# Minibinder replacements against a 4Fe-4S ferredoxin domain protein

Target, a 4Fe-4S ferredoxin iron-sulfur binding domain protein: MWGVSISSRLKIINQARCIGCYSCMMACARTYYKTVSIKNSAIVIRTSGGIENAFVCIVCRACTDPPCAEVCPRNALSKRKGGGVALNKELCDGCEKCMSACIIGAIHMDGEQKAIVCRHCGVCTGFCPHEVLEMIKVEDAGKQNSAASS

Starting minibinder: QREKILKRNDFYFDYLKKYNGKLAKKMKKIYYKLMNKGELSIKELKRYMRMYKNMRKLLGEENFKKFIKLFQ

None of these binders was made or assayed, so all structures and effects on binding are predictions.

## The helices around target Met26

Step 1 was M49F in helix 3 of the binder, where methionine had packed against target Ser23 and Phe127. The replacement was predicted to boost binding greatly, and it became the template. Phe49 kept those partners and also reached target Met26 and Ala27, although binder Leu40 and Tyr48 lost touch with Met26. A broad, rigid ring probably filled this largely nonpolar patch better than a flexible chain.

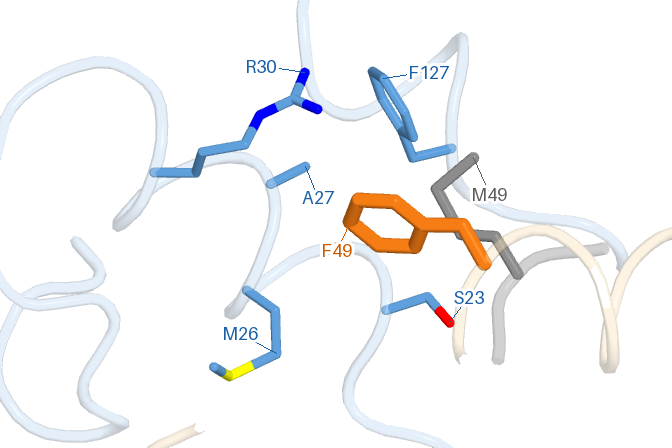
M49F beside target Ser23, Met26, Ala27, Arg30 and Phe127, with the old side chain gray, the new one orange and target residues blue. Each close-up shows one of several predicted models, with close polar atoms joined by dashes; the text follows the consensus of the predictions, so the two can differ.

Step 2, L34Y, changed a helix 2 leucine that rested on target Met26. Predicted affinity decreased sharply, and leucine stayed. Tyr34 touched target Tyr22, Met26 and Ile38, but the backbone hydrogen bond between binder Gly38 and target Ile38 disappeared, as did the packing of binder Phe71 on target Ile51. The larger ring may have gained its contacts at the expense of the surrounding fit.

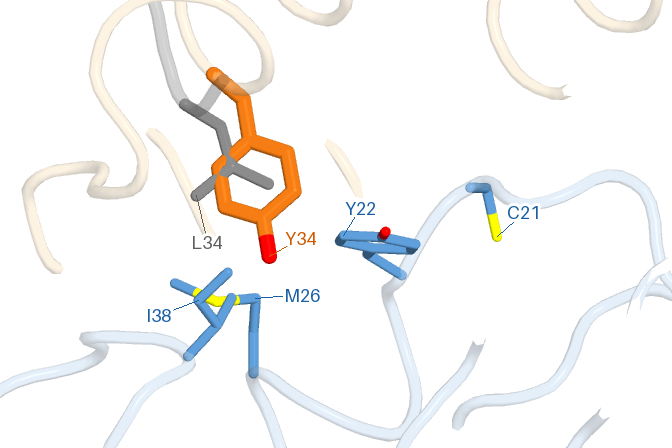
L34Y with target Cys21, Tyr22, Met26 and Ile38.

## Helices 1 and 2 along the target's Ile19–Tyr22 loop

In step 3, N9Q lengthened a helix 1 side chain that had hydrogen-bonded to the backbone of target Ile19 and Gly20. It was predicted to stabilize the complex and joined M49F in the template. Gln9 retained the Ile19 bond and packed on target Phe55. Binder Tyr31 now bonded to the Gly20 backbone, while binder Leu40 and Tyr48 returned to Met26. The extra methylene seemed to add packing without sacrificing the neutral amide.

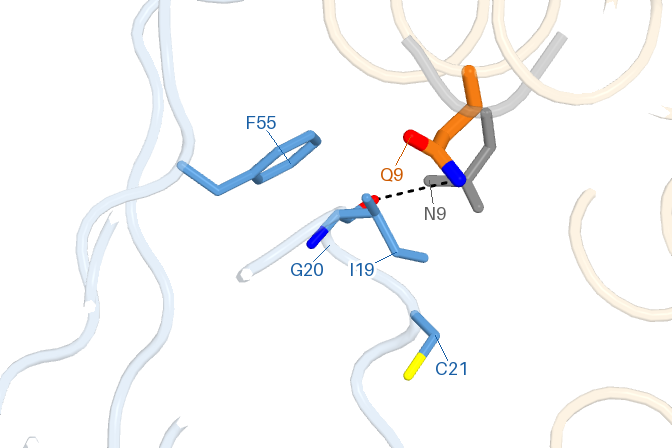
N9Q with target Ile19, Gly20, Cys21 and Phe55.

Step 4 introduced N20D in a binder loop, where asparagine had no lasting contact with the target. Predicted affinity was essentially unchanged, and the template was left alone. Asp20 found no partner either, so the added charge was probably too remote to matter.

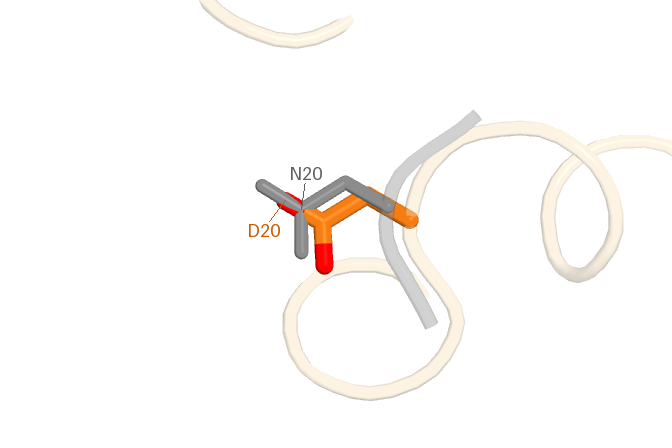
N20D, with no target residue near enough to be drawn.

Step 5 applied L34Y to the Gln9 template, in which Leu34 packed on both target Tyr22 and Met26. The replacement was predicted to diminish binding and was dropped. This time tyrosine made no steady contact, and binder Tyr31 lost its hold on target Gly20 and Cys21. In both backgrounds, the ring appeared to fit less well than compact leucine.

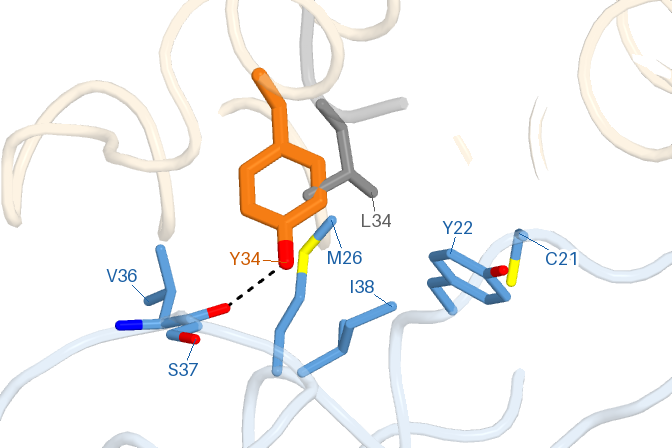
L34Y with target Cys21, Tyr22, Met26, Val36, Ser37 and Ile38.

Y12A, in step 6, removed a helix 1 ring that lay against target Ile19. It was predicted to destabilize the complex severely and was set aside. The variant had no reliable docking position, so its contacts could not be read. Alanine was presumably too small to cover the hydrophobic isoleucine.

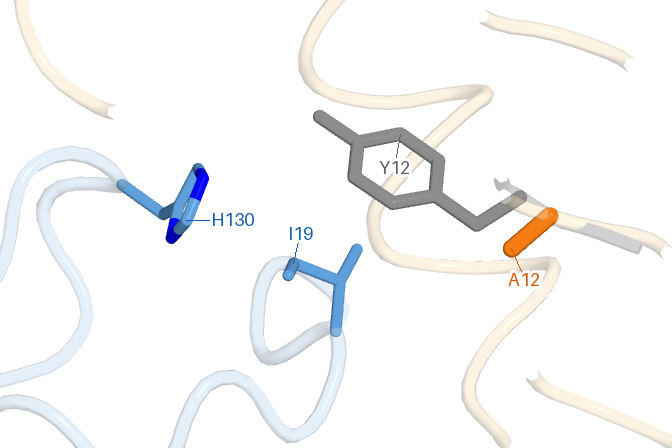
Y12A, laid onto the earlier design's pose, with target Ile19 and His130.

Step 7 was Q9D, at the glutamine that bonded to the target Ile19 backbone and leaned on Phe55. Predicted affinity decreased steeply, so Gln9 remained. The placement of this binder was also uncertain. Unlike asparagine and glutamine, charged aspartate cannot donate a side-chain hydrogen bond, and burying it beside backbone carbonyls would likely be costly.

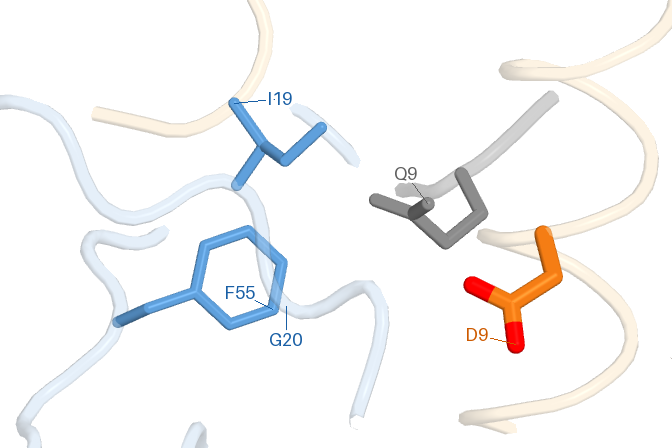
Q9D with target Ile19, Gly20 and Phe55.

## Target Arg17 and the Tyr22–Met26 patch

Step 8 made E61I in helix 4, where glutamate formed a salt bridge with target Arg17 while lying near the like-charged target Glu131. The replacement was predicted to diminish binding strongly and was not retained. Ile61 only grazed Arg17, and binder Phe67 came away from target Ile19. The salt bridge was apparently worth more than any relief from repulsion by Glu131.

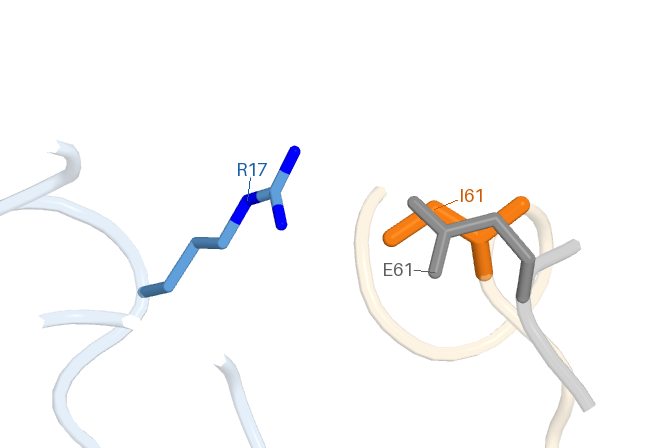
E61I with target Arg17.

In step 9, L34K put a positive charge in place of the leucine on target Tyr22 and Met26. A large decrease in predicted affinity ruled it out. No dependable arrangement of the complex emerged. Lysine probably paid a price for shedding water against this nonpolar surface.

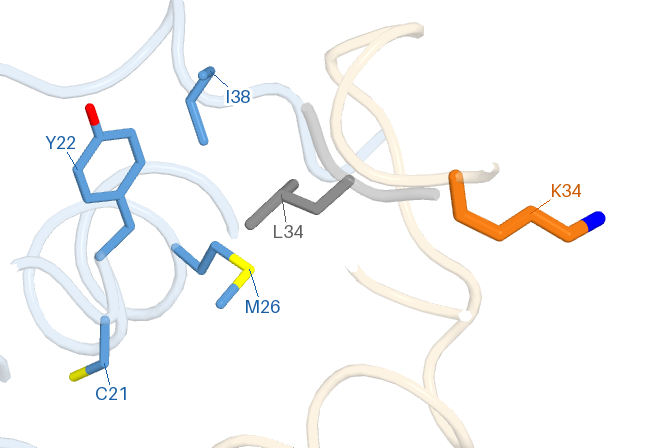
L34K, laid onto the earlier design's pose, with target Cys21, Tyr22, Met26 and Ile38.

Step 10, L34D, placed a negative charge at the same contact with target Tyr22 and Met26. This was predicted to destabilize the complex greatly, and the template kept Leu34. Again the binder could not be positioned with confidence. Taken together, the variants suggested that the site preferred a medium-sized aliphatic group to either charge or a tyrosine ring.

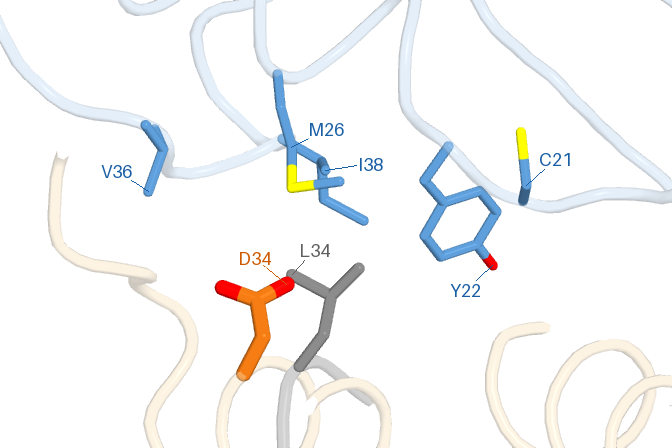
L34D with target Cys21, Tyr22, Met26, Val36 and Ile38.

Step 11 enlarged a helix 4 ring with F64W. Phenylalanine had nestled among target Arg17, Ile19 and His130. Predicted affinity decreased markedly, and the variant was discarded. Trp64 packed on target Pro129 and hydrogen-bonded to its backbone, but left its former partners. Binder Arg56 gained a salt bridge to target Glu131, while binder Gln9 lost Phe55. The indole was likely too large for the original niche, and the new polar contacts did not seem to compensate.

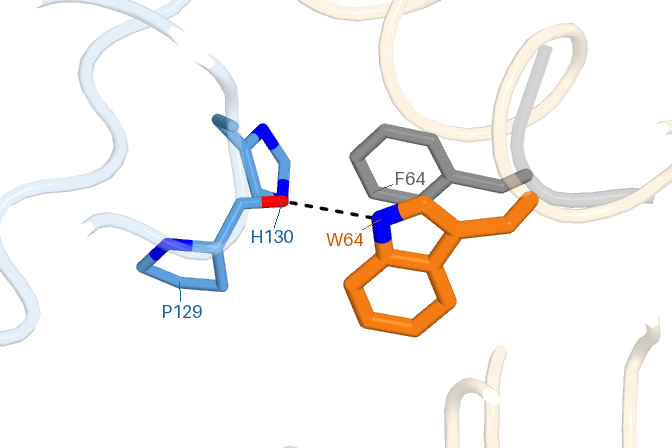
F64W with target Pro129 and His130, the old binder laid onto the new pose.

E61W, in step 12, exchanged the glutamate paired with target Arg17 for tryptophan. It was predicted to diminish binding, so Glu61 stayed. Trp61 packed against target Arg17, His130 and Glu131, while binder Arg8 and Gln9 lost their packing on target Ile51 and Phe55. This broader contact may explain why tryptophan cost less than isoleucine, but neither could supply the charge pair.

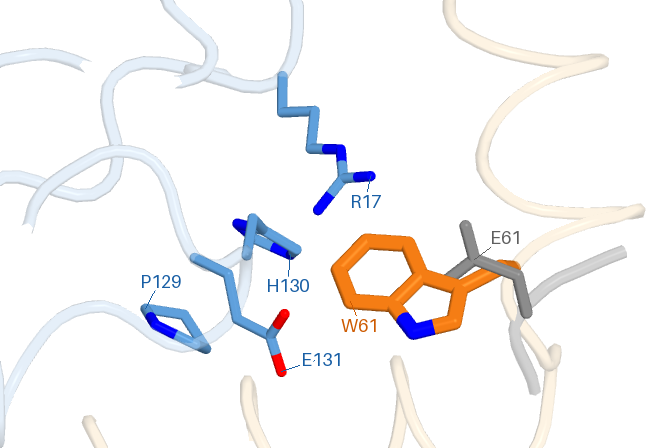
E61W with target Arg17, Pro129, His130 and Glu131.

## The loop after helix 2 and the neighboring helices

Step 13 was L40R, in the loop between binder helices 2 and 3. Leucine had packed on target Met26 and shared a backbone hydrogen bond with target Val36. The replacement was predicted to destabilize the complex substantially and was rejected. Both interactions vanished, leaving a hydrogen bond from the Arg40 backbone to target Arg30. Binder Leu34 also lost Tyr22, and helix 1 made different contacts. Removing a hydrophobic anchor and adding positive charge near Arg30 may have shifted the whole binder.

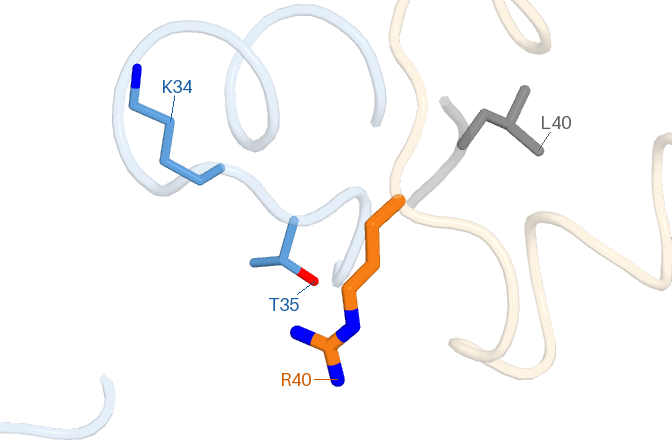
L40R with target Lys34 and Thr35, the old binder laid onto the new pose.

In step 14, I68W replaced a helix 4 isoleucine that touched target Arg17. Predicted affinity decreased heavily, leaving the template as it was. Trp68 lay against target Ala16 instead, and binder Lys4, Arg8 and Gln9 lost their packing on target Gly49, Ile51 and Phe55, respectively. The added bulk may have tilted the bundle and loosened helix 1.

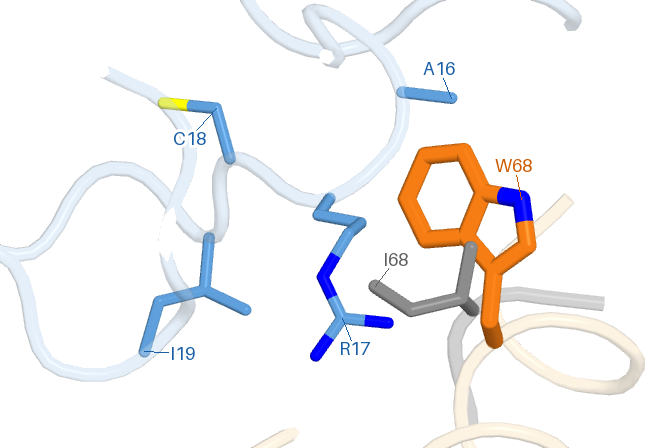
I68W with target Ala16, Arg17, Cys18 and Ile19.

Step 15, Q9R, returned to the glutamine contacting the target Ile19 backbone and Phe55. Arginine was predicted to diminish binding greatly and was not adopted. The resulting pose was too uncertain to interpret. Arginine can donate hydrogen bonds, but its length and charge probably suited this spot poorly.

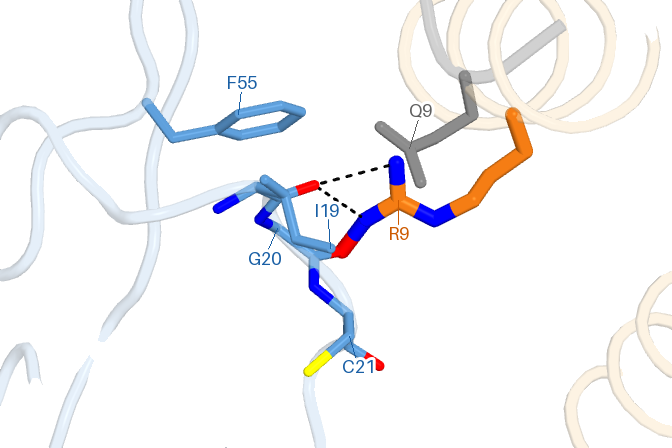
Q9R with target Ile19, Gly20, Cys21 and Phe55.

M35F, in step 16, altered a helix 2 methionine resting on target Tyr22. The predicted stability of the complex hardly moved, and methionine was kept. Phe35 merely brushed Tyr22, which binder Tyr31 now contacted, and some helix 1 packing was lost. The contacts did not clearly explain the even result.

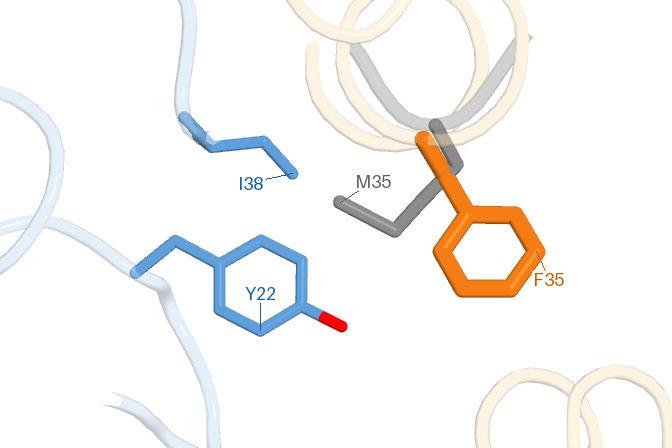
M35F with target Tyr22 and Ile38.

Step 17 was Q9L, which removed the amide from the side chain that bonded to target Ile19 and packed on Phe55. It was predicted to destabilize the complex strongly, and the template retained glutamine. Leu9 packed on target Gly20 and Cys21, while binder Tyr31 lost its interactions with those same residues. Leucine could not make the side-chain hydrogen bond, and it may also have displaced Tyr31.

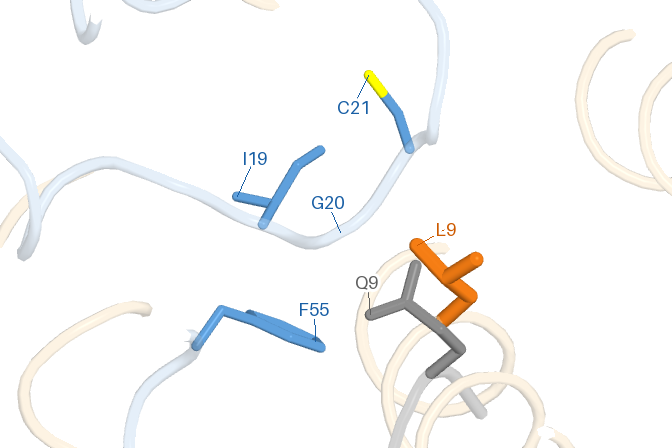
Q9L with target Ile19, Gly20, Cys21 and Phe55.

## The whole interface

The best design carried N9Q/M49F. It had a confidently modelled interface and was predicted to bind far more strongly than the starting minibinder.

Final sequence: QREKILKRQDFYFDYLKKYNGKLAKKMKKIYYKLMNKGELSIKELKRYFRMYKNMRKLLGEENFKKFIKLFQ

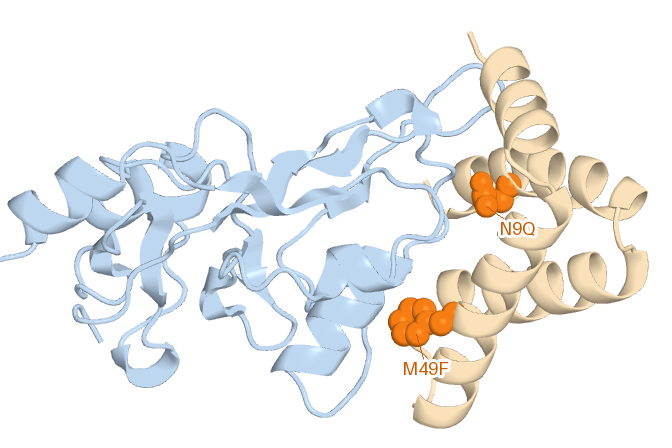
The final complex, with the target pale blue, the binder pale orange and side chains that differ from the start as orange spheres.

The predictions favored closely fitted hydrophobic side chains around target Met26: phenylalanine at binder position 49, reaching across to target Phe127, and leucines at 34 and 40. Around target Ile19 they favored the rings of binder Tyr12 and Phe64. Binder Tyr48 and Tyr52 also lined the interface but were never varied.

The preferred polar groups were a neutral amide at binder position 9, best supplied by glutamine bonding to the Ile19 backbone, and glutamate at 61, facing target Arg17. Positions 20 and 35 tolerated the replacements tried without a predicted gain.

The predictions argued against charge at binder positions 9 and 34, leucine at 9, arginine at 40, alanine at 12 and loss of the acid at 61. They also disfavored tyrosine at 34 and tryptophan at 64 or 68, where extra bulk came with lost contacts elsewhere along the interface.